Client: The target is a penicillin-insensitive murein endopeptidase from an unclassified Massilia, possibly just one domain of it: MLPQGYEGGGYYTYGTPDQGRSQYAHPRLMTLIGLVAEAWAAIDERKFGVGNISLADGVKHPDHATHRSGLEVDVRPVRKDGRRLPCSIHDAQYDREATTKLIALFRKNAALKVVLFNDLAIPHVTPAKGHHDHFHIQLLGAK

The starting antibody Fv, with heavy (HC) and light (LC) chains each numbered sequentially, is: VH: EVQLVESGGGLIQPGGSLRLSCAASGLTLEKYEISWVRQAPGKGLEWVSVLEVVDTTYYAGSVKGRFTISRDNSKNTLYLQMNSLRAEDTAVYYCARLKGPRGMDVWGQGTTVTVSS VL: DIQMTQSPSSLSASVGDRVTITCRASQSIGSYLNWYQQKPGKAPKLLIYAASKLQSGVPSRFSGSGSGTDFTLTISSLQPEDFATYYCQQLRYSSDITFGPGTKVDIK

This is the structural model for those sequences.
């Protein structure tokens, strides 16, 4: 569950959140979202949309337990109008300049394994099928 | 309590160089985007440059290649290095906090640059 | 390259008058239009952002409207402290910000 008490918050959540009370992202991902949201709120009044977060149940060894990474999140591109709506890189409302800056904030605040996104004008993204209306961030794995 | 204070203006000959400073108090410049805006005597406002928190810089076409924006985090100060100055660069120079589509919500009082032979 | 124009370039008005200032962009800027007030010898002050949203601390007699290319600033009942120059500003991109030429509002 994303933190409830974001102050001056720079993000909102979208999609079909898990309604279970035991849903948690990995602490490193939660920290990243919080740091980026705080930094974003200082430079832009628009909020960015955070969706599909992988669940973190904890990682245990030996390998008898099922686990989840909790190190992946989907983020909506920034809209020019700032509305809390879907946005494709093909939409007139797509704000490439702002989305580039938002991605750069994620990269500045954590070591990332990959950023999947289909706008190739943005540096350091990798295209992947279905990534025209969100960018996907994966942290480097737990050690 | 948030305050931006420009300094370093003065009289300079065409072709000369000058460095303006924008000192901040009540905010940490590293966390905000600060822009330079100028106003020639009796004229309107003209945007000059911005430094983003991700260190990307943008410049107006009229100053690109001649002016350089930078920041010294240890001094909480933004700079505008102005080279190859021209008479048309004569203006009051303001620094202002830029907040995306909201624009410029905090302004300094300005420093005057006069470029004259 | 987005060019901004304002109309009128100047006007004279009496306290209590309704004042309307217009701003036009050479191409669509959506709602990325701000209004600033500037008094002689002072820095500009943000009044309206996103075409119609009132900045904190700005009196409600100020309002903004418009989208696309045509925008209006309205002062519903002019006060003595409102005699100033008003600038519109497009900021569709932080890499390309343009101010309008200004509209001077003088006391009649």
């Amino acid at each position: 569950m994303l933190p409830q008490g974001y102050e001056g918050g720079g993000y909102y959540t979208y999609g079909t959140p898990d309604q279970g009370r035991s849903q948690y992202a990995h602490p490193r991902l939660m920290t990243l979202i919080g740091l980026v949201a705080e930094a974003w709120a200082a430079i832009d009044e628009r909020k960015f949309g955070v969706g599909n977060i992988s669940l973190a149940d904890g990682v245990k060894h030996p390998d008898h337990a099922t686990h989840r990474s909790g190190l992946e999140v989907d983020v909506r591109p920034v809209r020019k109008d700032g509305r809390r709506l879907p946005c494709s890189i093909h939409d007139a409302q797509y704000d490439r300049e702002a989305t580039t800056k938002l991605i750069a904030l994620f990269r500045k605040n954590a070591a990332l394994k990959v950023v999947l996104f289909n706008d190739l004008a943005i540096p350091h993204v990798t295209p992947a099928k279905g990534h025209h209306d969100h960018f996907h961030i994966q942290l480097l794995g737990a050690k | 309590e948030v305050q931006l204070v420009e300094s370093g203006g003065g009289l300079i000959q065409p072709g000369g160089s000058l460095r303006l400073s924008c000192a901040a108090s009540g905010l940490t410049l590293e966390k905000y985007e600060i822009s330079w805006v100028r106003q020639a005597p009796g004229k309107g406002l003209e945007w000059v440059s911005v430094l983003e928190v991700v260190d990307t810089t943008y410049y107006a076409g009229s100053v690109k290649g001649r002016f350089t924006i930078s920041r010294d985090n240890s001094k909480n100060t933004l700079y505008l290095q102005m080279n190859s100055l021209r008479a048309e660069d004569t203006a009051v120079y303001y620094c202002a906090r830029l907040k995306g589509p909201r624009g410029m919500d905090v302004w300094g009082q300005g420093t005057t640059v006069t470029v004259s032979s | 390259d987005i060019q901004m124009t304002q109309s009128p370039s100047s006007l004279s008005a009496s306290v209590g008058d309704r004042v309307t200032i217009t701003c036009r962009a050479s191409q669509s800027i959506g709602s990325y239009l701000n209004w600033y007030q500037q008094k002689p010898g002072k820095a500009p002050k943000l009044l309206i952002y996103a075409a119609s949203k009132l900045q904190s601390g700005v009196p409600s007699r100020f309002s903004g409207s418009g989208s696309g290319t045509d925008f209006t600033l309205t002062i519903s009942s002019l006060q003595p402290e409102d005699f100033a120059t008003y600038y519109c500003q497009q900021l569709r991109y932080s890499s390309d910000i343009t101010f309008g030429p200004g509209t001077k509002v003088d006391i009649k």

Consultant: Every structure and binding outcome here is a computed prediction rather than an experimental measurement.

Client: What happens with HC E52D and LC Y32E?

Consultant: HC E52, in CDR-H2, forms a salt bridge with target K101 and lies near target E97. LC Y32, in CDR-L1, hydrogen-bonds to target R46, D95 and the backbone of K80. The pair is predicted to be very harmful. The antibody adopts another pose, with HC D52 grazing target A104 and LC E32 hydrogen-bonding to target T126. A shorter acid and a missing ring may both unsettle the original fit.

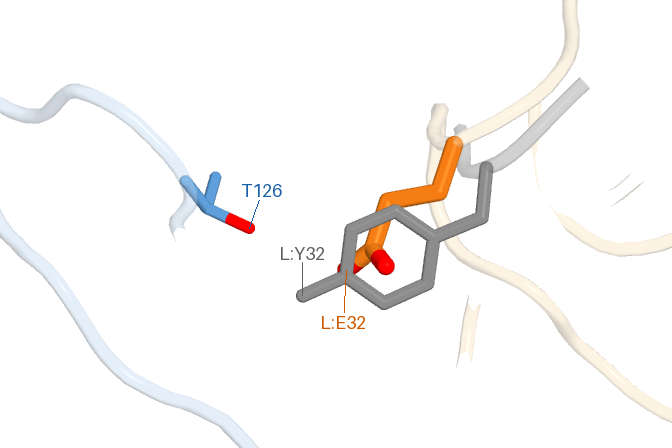
LC Y32E and target T126, with the old binder overlaid on the new pose (old side chain gray, new orange, target blue). Dashes in these pictures mark polar contacts in a single prediction; the description keeps to bonds found in a majority of the models.

Client: What about LC Y93S?

Consultant: This CDR-L3 tyrosine hydrogen-bonds to target K80 and rests against target E97. Its replacement is predicted to be harmless, with no clear gain. The serine only brushes E97, while LC Y32 picks up a hydrogen bond to the backbone of target D81. The ring at LC 93 seems dispensable. The starting design remains the running best.

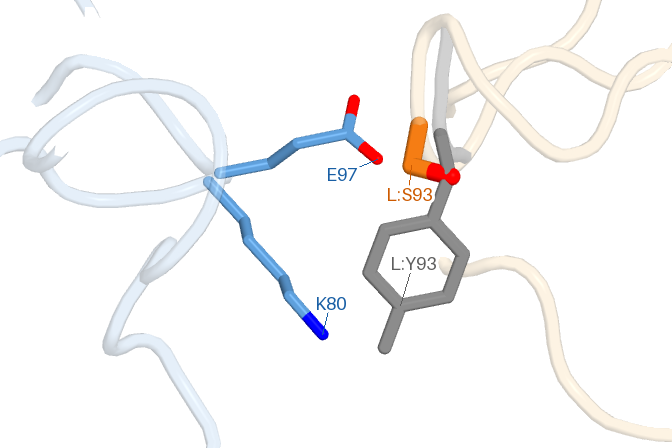
LC Y93S with target K80 and E97.

Client: And HC L98P with HC R102P?

Consultant: Both are in CDR-H3, where L98 makes only glancing contact with target I43 and R102 forms a salt bridge with target E45. The variant is expected to reduce affinity sharply, and no reliable pose emerges. Two prolines could distort the loop, and one also removes the charge that pairs with E45.

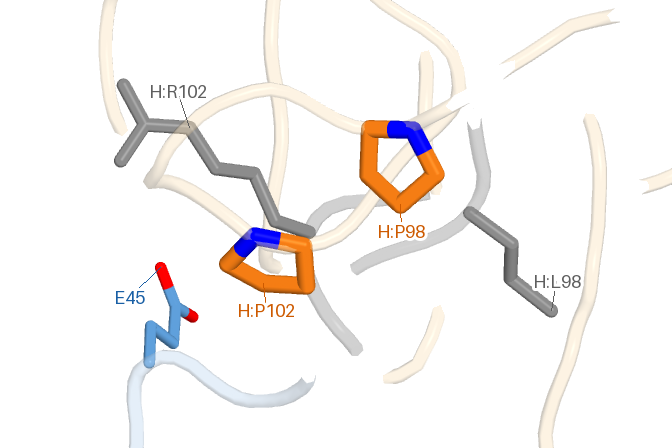
HC L98P and R102P overlaid on the earlier pose, with target E45.

Client: How does HC Y32E fare alongside HC P101D?

Consultant: HC Y32, in CDR-H1, lies against target A42, and HC P101, in CDR-H3, against target R46. Together the mutations are predicted to diminish binding greatly, leaving the placement uncertain. They add two acids near a stretch that already holds target D44 and E45, so repulsion is plausible, as is lost packing.

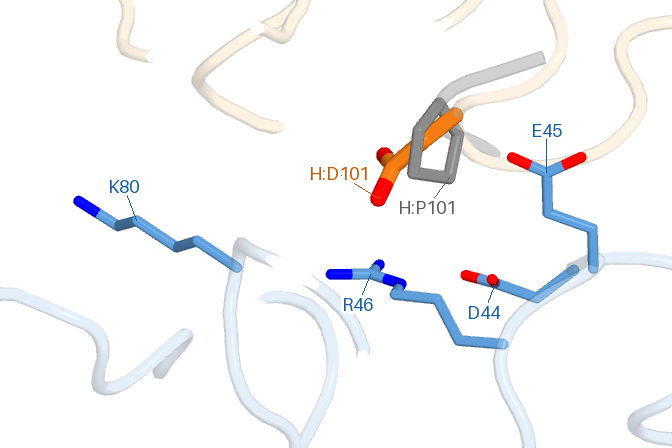
HC P101D overlaid on the earlier pose, with target D44, E45, R46 and K80.

Client: What do LC S95R and LC D96S do?

Consultant: In CDR-L3, S95 hydrogen-bonds to target E97 through both backbone and side chain, while D96 has no lasting target contact. Predicted binding is essentially unchanged. LC R95 forms a salt bridge with E97 and LC S96 stays unengaged, but LC S94 loses its backbone bond to E97. This looks like an even trade, and neither mutation is kept here.

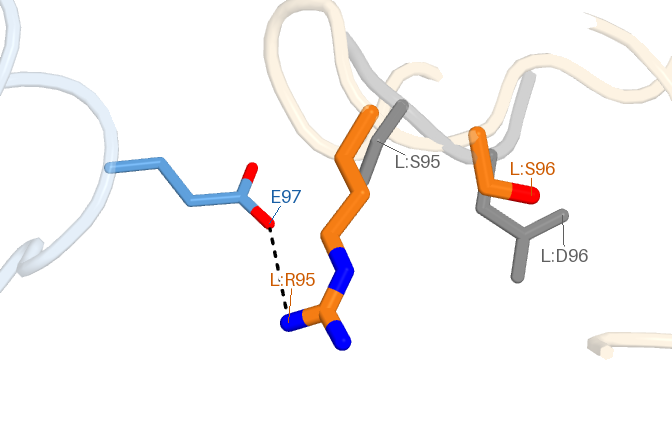
LC S95R and D96S with target E97.

Client: Suppose LC S95R comes with HC G100R?

Consultant: HC G100, in CDR-H3, makes a backbone-to-backbone hydrogen bond with target I43, and LC S95 has its bonds to target E97. This combination is predicted to be helpful and becomes the running best. HC R100 bonds to the backbones of both target I43 and E45, though its charge sits near target K101. LC R95 pairs with E97, and HC K99 gains contact with E45. A few contacts go, including the bond from LC Y93 to target K80. The extra backbone pairing may anchor CDR-H3, but neither mutation is tested alone.

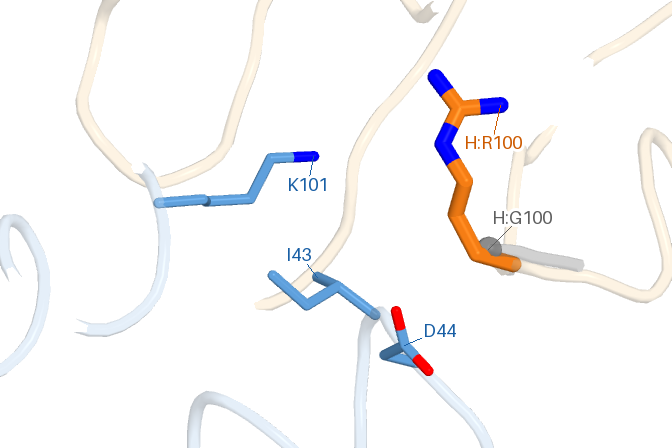
HC G100R with target I43, D44 and K101.

Client: What comes of HC V54W plus HC R100N?

Consultant: HC V54, in CDR-H2, nestles against A104 and L105 on a target helix, and HC R100 makes those two backbone bonds. The variant is expected to reduce affinity and is set aside. HC N100 keeps both bonds. HC W54 spreads across target K101, L105 and K108, and HC V53 loses its backbone bond to K108. The large ring may displace CDR-H2, although the asparagine could also contribute.

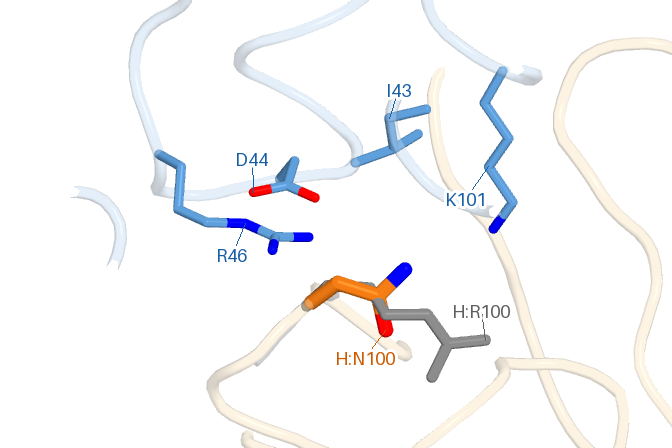
HC R100N with target I43, D44, R46 and K101.

Client: And HC K99H together with HC R100D?

Consultant: HC K99 runs along target A42 through E45 and hydrogen-bonds to the backbone of target A41, while HC R100 holds the backbone of I43 and E45. A steep loss of binding is predicted, with no dependable pose. CDR-H3 gives up two positive charges and gains a negative one beside target D44 and E45, which probably makes it a poor electrostatic match.

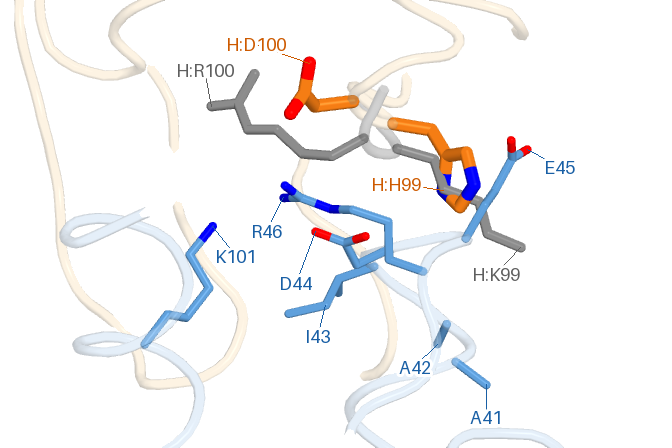
HC K99H and R100D overlaid on the earlier pose, with target A41 through R46 and K101.

Client: How about LC Y93L?

Consultant: In the running best, this tyrosine simply leans on target E97. The mutation is predicted to be harmless but brings no advantage, so it is not adopted. Leucine makes the same contact, again suggesting that the position needs no aromatic ring.

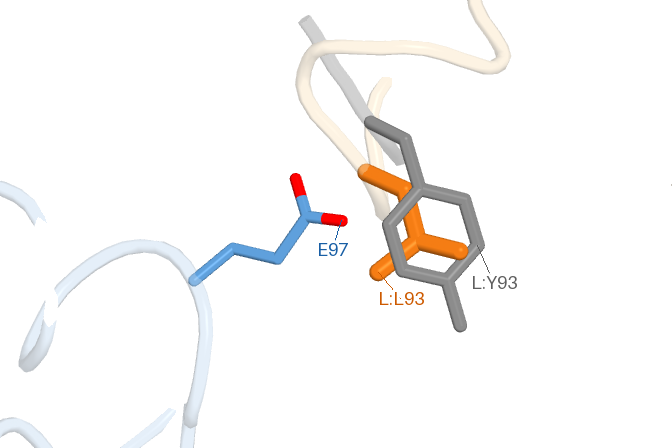
LC Y93L with target E97.

Client: What does HC R102Q do?

Consultant: The arginine lies against target E45 and forms a salt bridge with it. This single mutation is predicted to be severely harmful, and the antibody has no well-defined placement. Glutamine can hydrogen-bond but is shorter and uncharged, so the salt bridge appears to be a major anchor.

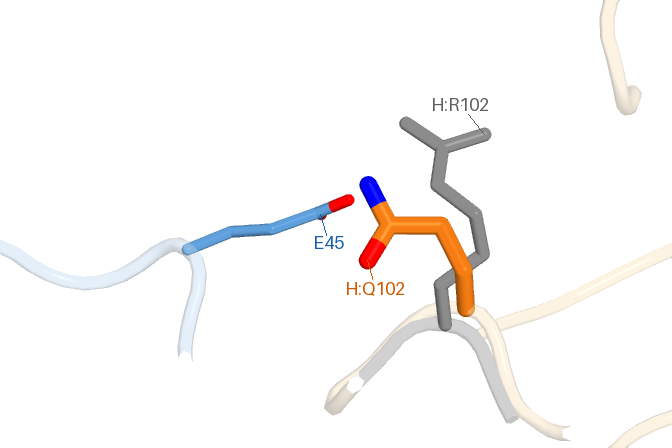
HC R102Q overlaid on the earlier pose, with target E45.

Client: And HC E33D?

Consultant: This CDR-H1 glutamate touches target I43 and K101, forming a salt bridge with the lysine. Shortening it is expected to enhance affinity, and the variant takes over as the running best. HC D33 keeps the bridge and the I43 contact. Meanwhile, HC R100 moves away from K101 and pairs with target D95, though it now lies near target R46. The shorter acid may let these neighbouring charges settle more favorably.

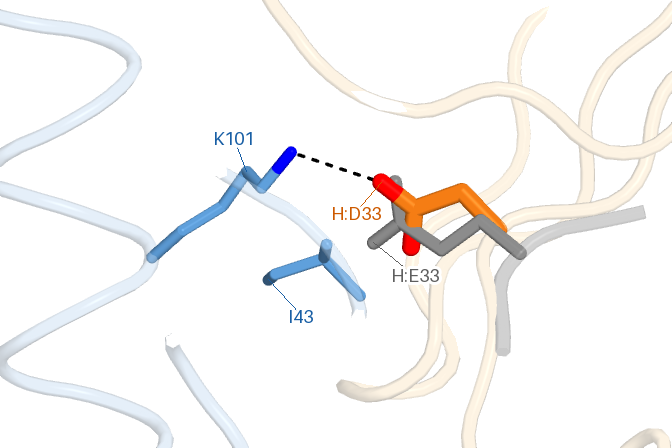
HC E33D with target I43 and K101.

Client: What happens when LC Y32F joins LC Y93S?

Consultant: LC Y32 sits against target K80 and hydrogen-bonds to its backbone and to target R46. LC Y93 rests on target E97. The pair is predicted to boost binding, and both mutations enter the running best. LC F32 lies against R46 and K80, and LC S93 hydrogen-bonds to E97, while LC R95 loses its salt bridge there. The ring at LC 32 seems to suffice without a hydroxyl. Y93S alone makes little difference in the starting design, but the background has changed, so the credit cannot be assigned.

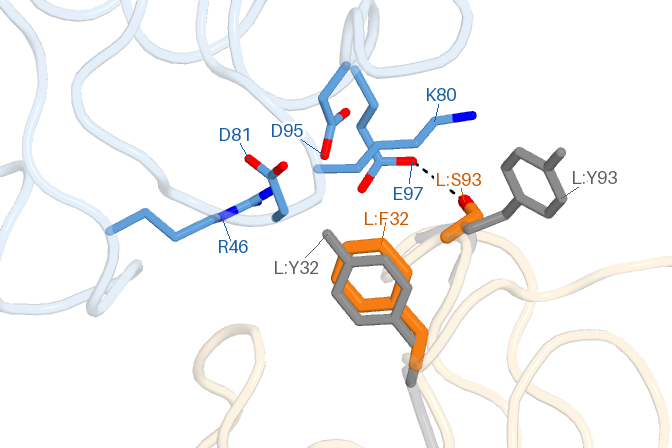
LC Y32F and Y93S with target R46, K80, D81, D95 and E97.

Client: What about HC E52L with HC R102F?

Consultant: Each original residue forms a salt bridge, HC E52 with target K101 and HC R102 with target E45. Affinity is expected to fall drastically, and the prediction settles on no trustworthy pose. Hydrophobic side chains probably cannot stand in for these two charge pairs, though their separate costs are unknown.

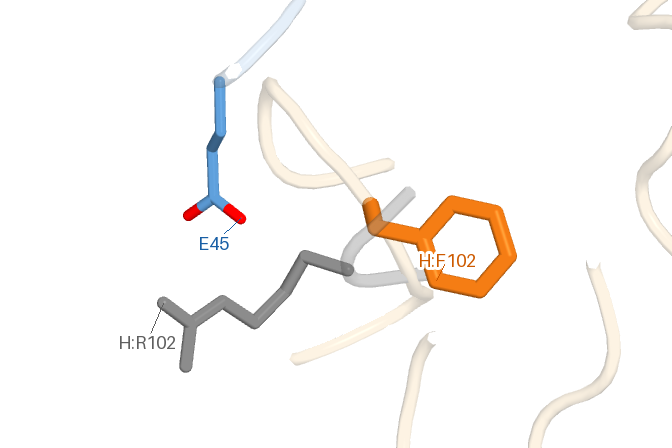
HC R102F overlaid on the earlier pose, with target E45.

Client: And HC R102Y by itself?

Consultant: It replaces the same arginine that pairs with target E45. The mutation is predicted to diminish binding, although a pose survives. Tyrosine lies against E45 and hydrogen-bonds to it, while HC K99 loses contact with that residue. A long side chain with a hydrogen-bond donor seems to replace arginine only in part, so HC R102 stays.

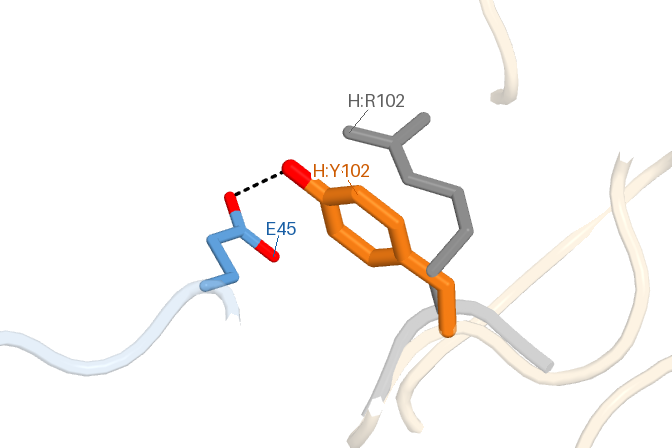
HC R102Y with target E45.

Client: How do HC R100M and LC S94L fare?

Consultant: HC R100 now has salt bridges with target D95 and E97 as well as its backbone bonds. LC S94, in CDR-L3, bonds to E97 through backbone and side chain. The pair is predicted to be harmless, with no real improvement, and the running best stands. HC M100 keeps both backbone bonds and touches target D44, LC L94 keeps its backbone bond, and LC R95 regains its bridge to E97. Backbone contacts may matter more than side-chain identity here, or the regained bridge may offset the losses.

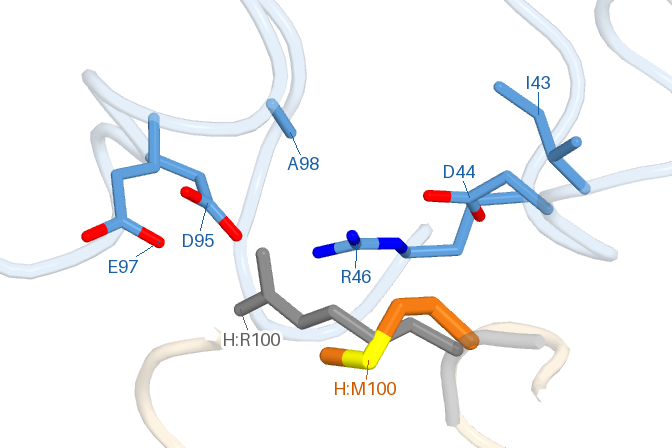
HC R100M with target I43, D44, R46, D95, E97 and A98.

Client: Which design is best overall?

Consultant: The one carrying HC E33D and G100R with LC Y32F, Y93S and S95R. It is predicted to bind far better than the starting design, with a confidently modelled interface. Its sequence is: VH: EVQLVESGGGLIQPGGSLRLSCAASGLTLEKYDISWVRQAPGKGLEWVSVLEVVDTTYYAGSVKGRFTISRDNSKNTLYLQMNSLRAEDTAVYYCARLKRPRGMDVWGQGTTVTVSS VL: DIQMTQSPSSLSASVGDRVTITCRASQSIGSFLNWYQQKPGKAPKLLIYAASKLQSGVPSRFSGSGSGTDFTLTISSLQPEDFATYYCQQLRSSRDITFGPGTKVDIK

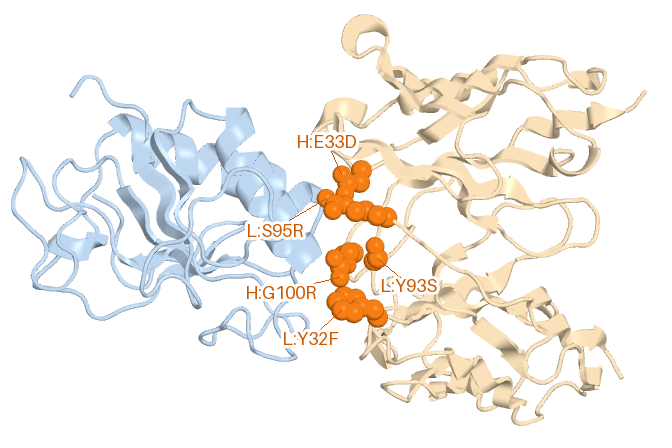
The final complex, with the target pale blue, the binder pale orange and side chains that differ from the start as orange spheres.

Client: What does this target want from a binder?

Consultant: The predictions favor a positively charged CDR-H3 along target A42 through E45. Arginine at HC 102, paired with E45, is the clearest requirement. HC K99 lines this stretch, and HC 100 supplies backbone bonds, with arginine or possibly methionine as its side chain.

Facing target K101, they favor acids: aspartate at HC 33 and the original glutamate at HC 52. Nearby, the compact valines at HC 53 and 54 cover target I43, A104 and L105, while HC D55 pairs with target K108. An aromatic ring at LC 32 suits target R46 and K80. LC 93 to 95 accept varied side chains around target E97.

Avoid removing the charge at HC 102. The predictions also disfavor new acids or prolines in CDR-H3, acids at position 32 of either chain, a shorter or hydrophobic residue at HC 52, and a bulky ring at HC 54, although each of those warnings rests on paired mutations.